# Substitutions in a minibinder against a Clostridium DUF1659 protein

The binder covered a largely nonpolar surface where a helix meets the strands of its target, a DUF1659 domain-containing protein from Clostridium. Two helices and a loop of the 92-residue minibinder lay across this surface and its polar rim.

Target sequence: MNMAVESTLISSTAVMKVKTGTKNGKDVFRKENINNINPLAKDEDVFAVVESFKGIIDYNVIDINRENLYELSKAE

Starting binder sequence: SSEAEKFLALLARVFGGSPEEALKVFLRELARVLENIAKEREALEDKGEIRFKLSPEEKKELRKGLKEALSPEEYERFRRKNPDLFKDEEED

In silico complex, binder last:
Amino acid sequence: MNMAVESTLISSTAVMKVKTGTKNGKDVFRKENINNINPLAKDEDVFAVVESFKGIIDYNVIDINRENLYELSKAE
Amino acid sequence: SSEAEKFLALLARVFGGSPEEALKVFLRELARVLENIAKEREALEDKGEIRFKLSPEEKKELRKGLKEALSPEEYERFRRKNPDLFKDEEED
């Protein structure tokens, strides 16, 4: 029996790279997560939600990424 | 539909559930992100207060939404860490 591996998307997170301040004259960046993203949500919509965060607060968001978690398992 | 309705529909697509439930999720994530950033800034030489790009009326609506979305303990912790959002609340 040849067991194929399946990949199931089980969670999604938007990740912002935010300039939080300076230390010793250098910019300090941190990654901040926006959790509870519908795994099937379109990237366009996820990006729009992150843009809403930027519009509410006066922060410098450098990069926006999306991280997906997949569960790997053997097919039946 | 209005811009508010479009925003709520967007939140429902991204967070799931009804528009009202999705708005609560959005507000909880916003509060958590701001708390994390505030902690990071405490270790830096530049300890500026977090500021909001909102009118007094918009700040009032945000405070109302946060009070409904957060537990009383979470709300009070958020209030203490974000004085800019709450300073208008105490003006007479």

All structures and changes in binding described here were computed, not measured. Each step introduced substitutions into the template, the best binder up to that point.

## Step 1. E40T

Binder E40, in helix 2, formed a salt bridge with target R30. The E40T variant was set against the template, and its predicted binding was indistinguishable. Threonine lost the bridge but rested against target T20 and R30, suggesting that the charge pair was dispensable.

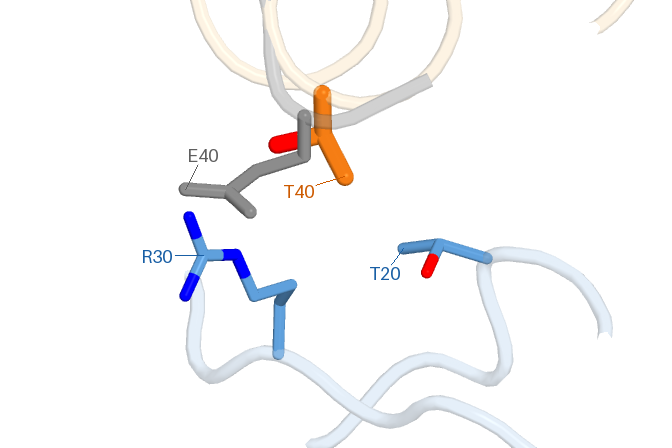
E40T beside target T20 and R30, with the old side chain gray, the new one orange and target residues blue. In every panel, a dashed line is a polar contact in that particular model; some don't hold up in repeat predictions, and the text doesn't count them.

## Step 2. E29V+L54Y

Binder E29, in helix 2, touched target I34 and hydrogen-bonded to target N35 and N36, while loop residue L54 met target I56. Computationally, the binder carrying E29V+L54Y bound comparably to the template. Valine contacted target I34 and F53, and tyrosine stayed on I56. Added nonpolar contact may have offset the lost hydrogen bonds.

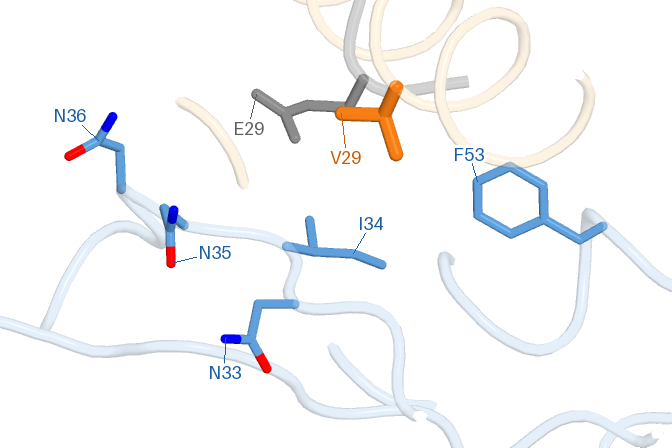
E29V with target I34, N35, N36 and F53.

## Step 3. N36E

Binder N36, in helix 2, only grazed target E32. The N36E mutant was expected to bind much as the template did. Glutamate also stayed at the margin of E32, which may explain why the like charges carried no evident penalty.

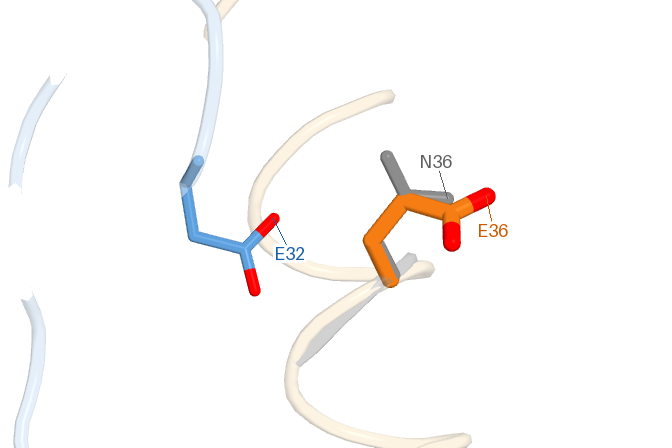
Binder N36E with target E32.

## Step 4. L34H+L44Q

Binder L34, in helix 2, lay against target I57, and loop residue L44 against target G21, K23 and V28. Against the template, L34H+L44Q likely tied on predicted binding. Histidine kept I57 and bonded through its backbone to target Y59, whereas glutamine retained only V28. The substitutions could have been individually neutral or have cancelled each other.

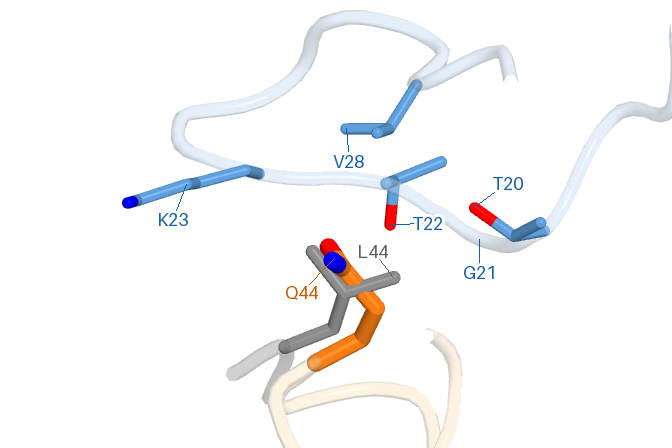
L44Q with target G21, K23 and V28.

## Step 5. R32A

Binder R32, in helix 2, hydrogen-bonded to the backbone of target N33. When R32A was compared with the template, modelled binding was essentially unchanged. Alanine made no lasting contact with the target, so the arginine's bond probably contributed little.

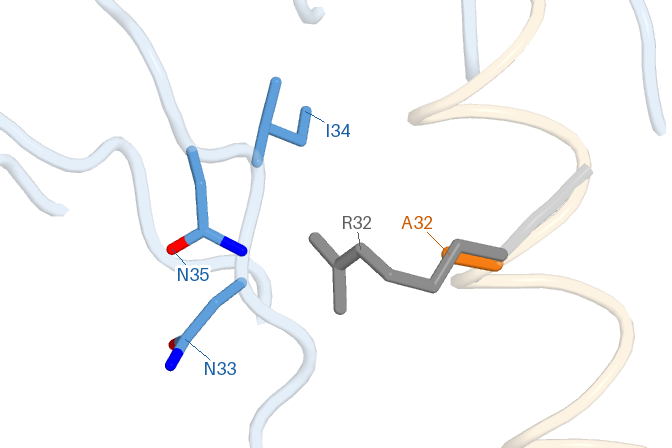
R32A with target N33, I34 and N35.

## Step 6. F7L

Binder F7, in helix 1, rested on target S52. In the calculations, F7L bound about as well as the template. The smaller leucine scarcely reached S52, implying that an aromatic ring against this small polar residue added little.

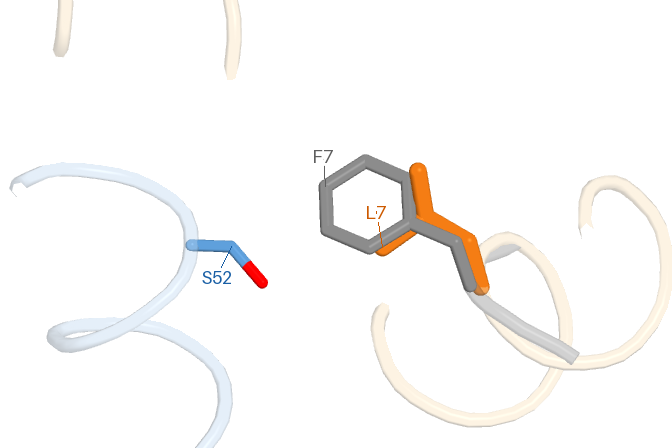
F7L with target S52.

## Step 7. V25T+E40Q

In helix 2, binder V25 brushed target N36, and binder E40 paired with target R30. The V25T+E40Q mutant was predicted to match the template in binding. Threonine remained peripheral, while glutamine hydrogen-bonded to R30. As in step 1, a neutral residue appeared adequate at position 40.

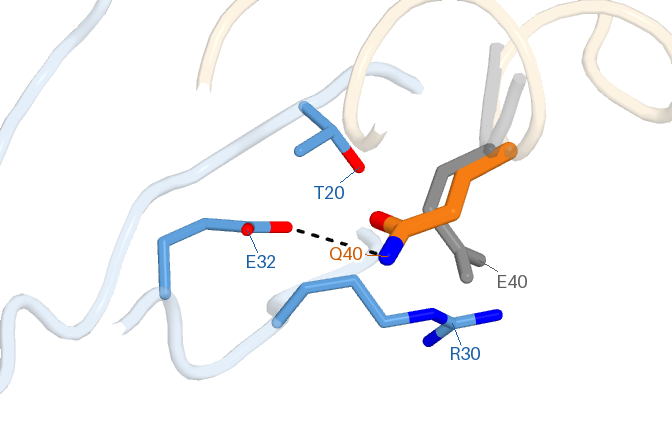
E40Q with target T20, R30 and E32.

## Step 8. R41H+K53R

Binder R41, in helix 2, bonded to the backbone of target T20. Loop residue K53 shared a backbone hydrogen bond with target I56 and touched I57 and D58. R41H+K53R likely drew level with the template in computed binding. Those contacts survived, with histidine adding a hydrogen bond to target Y59 and arginine a salt bridge to target D58. The cost of stripping water from these polar groups may have absorbed any benefit.

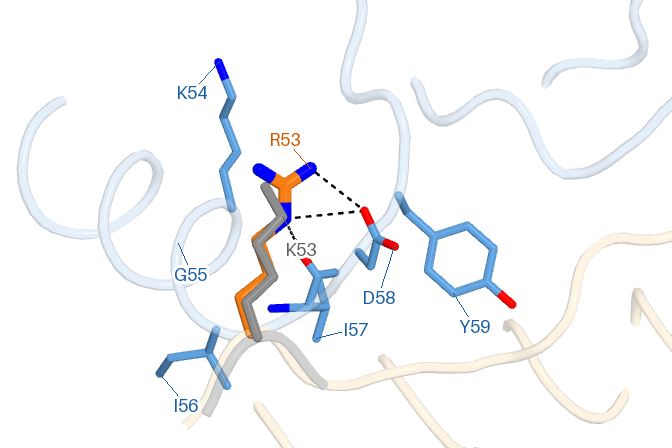
K53R with target I56, I57 and D58.

## Step 9. L30I

Binder L30, in helix 2, sat against target F53 and I56. Set beside the template, the L30I variant showed equivalent predicted binding. Isoleucine kept F53 but lost I56, perhaps tolerably because binder F26, F52 and L54 still covered that residue.

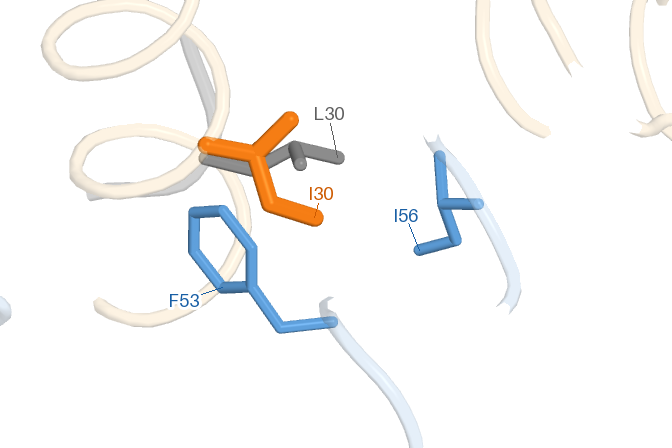
L30I with target F53 and I56.

## Step 10. E29Y

Binder E29 lay along target I34 and N35, hydrogen-bonding to the N35 backbone and to target N36. Computationally, the binder carrying E29Y performed on a par with the template. Tyrosine preserved that bonding and also engaged the backbone of target N36. The site seemed to accommodate a large ring without rewarding it.

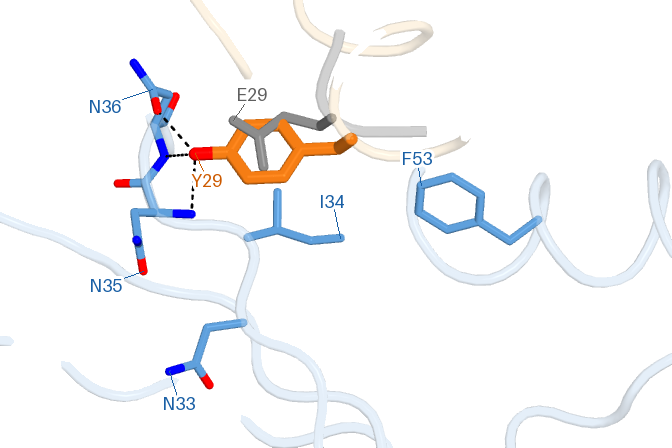
E29Y with target I34, N35 and N36.

## Step 11. F15H+F52L

Binder F15, in helix 1, contacted target I34, N36 and V49, and loop residue F52 covered target I56 and I57. The F15H+F52L mutant was expected to bind about as avidly as the template. Histidine exchanged the packing for a hydrogen bond to the backbone of target N36, and leucine kept only I56. The contacts did not readily explain why so much lost packing was tolerated. The starting design remained the template.

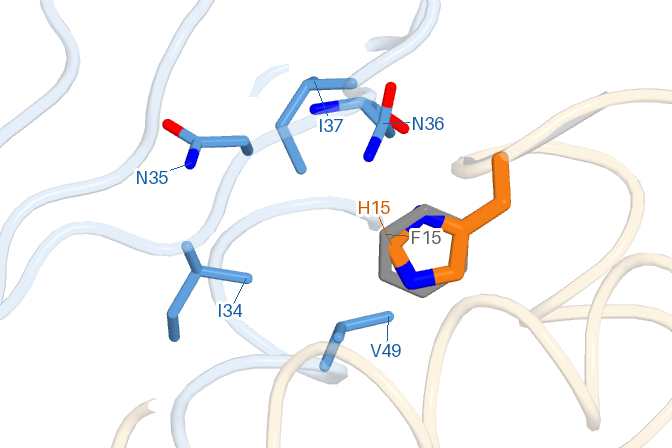
F15H with target I34, N36 and V49.

## Step 12. R13I+A38L

Binder R13, in helix 1, formed a salt bridge with target D45, while A38, in helix 2, had no persistent target contact. Against the template, R13I+A38L likely won on predicted binding, and both substitutions were carried forward.

Isoleucine lay against D45, and its backbone hydrogen-bonded to target N38, although that bond had appeared without benefit in steps 2 and 10. Leucine made no stable target contact, but binder D46 newly engaged target G21 and T22. Leucine may have helped position the loop following helix 2, or isoleucine may have suited the adjacent nonpolar patch. Neither was tested alone, so the credit could not be assigned.

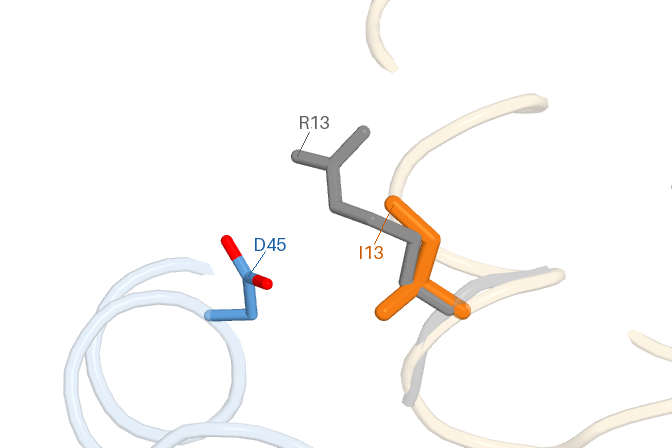
R13I with target D45.

## Step 13. E29H

In the new template, binder E29 still touched target I34 and bonded to target N35 and N36. The E29H variant was indistinguishable from this template in modelled binding. Histidine retained I34 and the bond to the N35 backbone but lost the bond to target N36. Together with valine and tyrosine, it suggested that position 29 needed no negative charge.

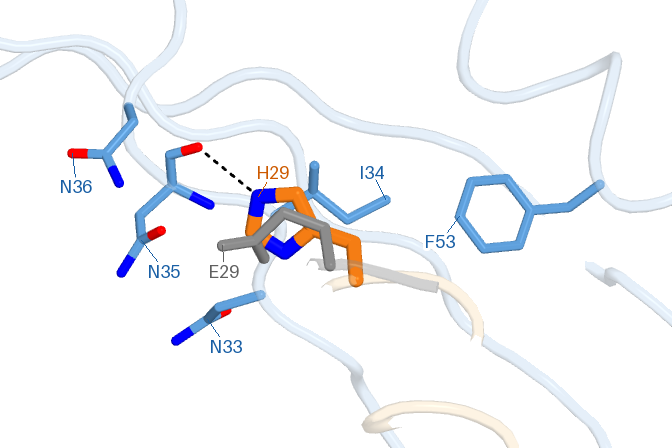
E29H with target I34, N35 and N36.

## Step 14. D46S

Binder loop residue D46 touched target G21 and hydrogen-bonded to both the backbone and side chain of target T22. By computation, D46S bound similarly to the template. Serine gave up these contacts and merely skimmed target T20, making the aspartate's interactions an unlikely sole explanation for the gain in step 12.

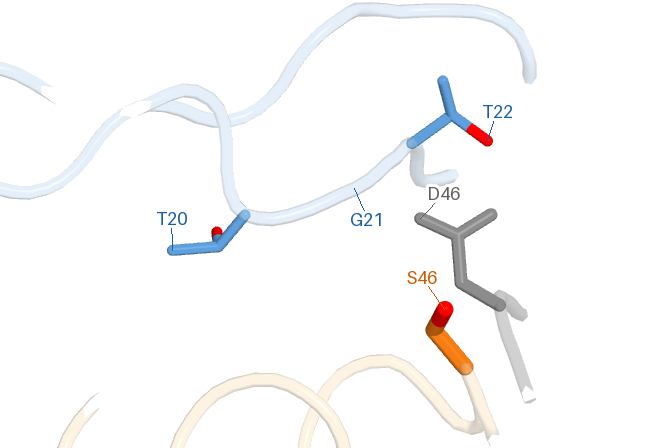
D46S with target T20, G21 and T22.

## Step 15. L34H

Binder L34 made a nonpolar contact from helix 2 to target I57. The L34H mutant was predicted to bind more avidly than the template, and replaced it.

Histidine kept I57 while both contacting and hydrogen-bonding to target Y59. Nearby, binder L30 reached target I57, and binder R32 and N36 engaged target E32, although binder E29 and D46 lost some hydrogen bonding. A flat, polar imidazole plausibly suited tyrosine's ring and hydroxyl better than leucine did. The same substitution had brought no gain in step 4, where it bonded through its backbone, was accompanied by L44Q and lacked R13I+A38L. Any of these differences could have mattered.

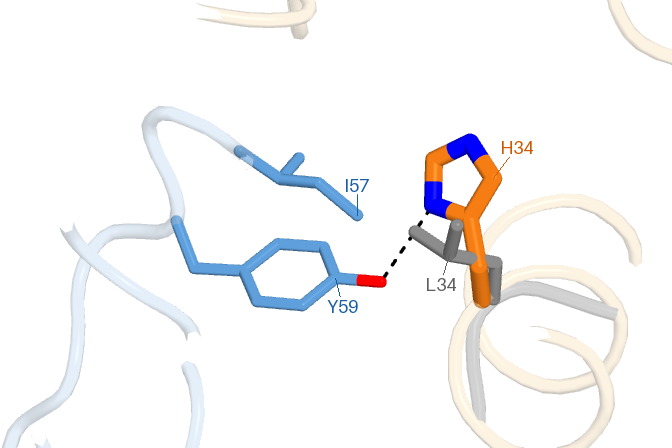
L34H with target I57 and Y59.

## Step 16. L10R+E40D

Binder L10, in helix 1, contacted target D45, A48 and V49, while binder E40 touched target T20 and paired with R30. L10R+E40D likely tied with the template on computed binding and was not retained. Arginine kept the leucine's contacts and added a salt bridge to D45. The shorter aspartate held its bridge to R30 but lost T20. The new charge pair may have been worth little, or been offset by that loss.

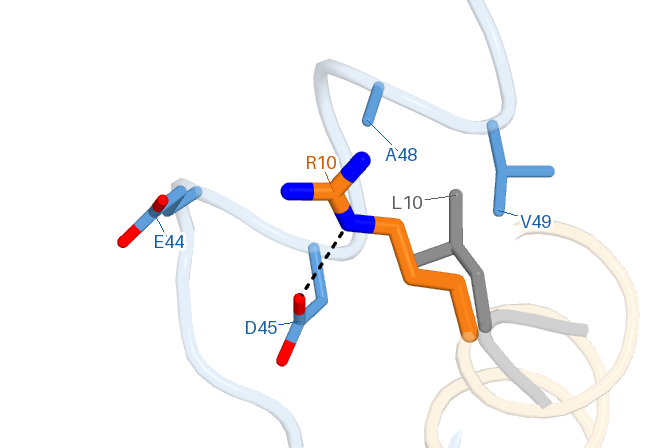
L10R with target D45, A48 and V49.

## Final design

The best design carried R13I+L34H+A38L and was predicted to bind far better than the starting binder, with a confidently modelled interface.

Final binder sequence: SSEAEKFLALLAIVFGGSPEEALKVFLRELARVHENILKEREALEDKGEIRFKLSPEEKKELRKGLKEALSPEEYERFRRKNPDLFKDEEED

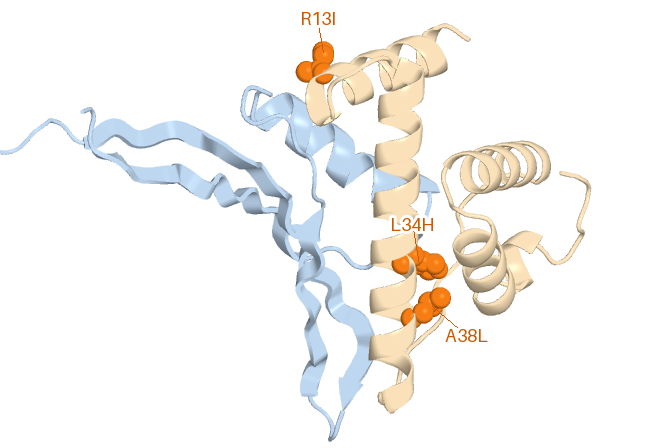
The final complex, with the target pale blue, the binder pale orange and the side chains of R13I+L34H+A38L as orange spheres.

## What the predictions favored

The favored interface had a nonpolar center. Binder L10, L11, V14 and F15 gathered around target V49, while binder F26, L30, V33, F52 and L54 covered target F53, I56 and I57. Backbone hydrogen bonds secured the edges, from binder V14 to target N38 and from binder R51 and K53 to target D58 and I56. Hydrophobic side chains appeared to suit this center, although several positions were never varied and those that were proved tolerant.

The clearest preference was for histidine at binder position 34, able to pack against target I57 and hydrogen-bond to Y59. It was favored alongside the nonpolar pair I13 and L38, with L44 intact, so the predictions supported keeping these together. Binder position 29 accepted acidic, aliphatic and aromatic side chains, and position 40 accepted acidic or neutral polar ones.

No variant was predicted to bind clearly worse, so no side chain was ruled out. The approach to avoid was relying on extra polar contacts alone: variants with added salt bridges to target D45 or D58, or further hydrogen bonding near target N36, brought no predicted gain.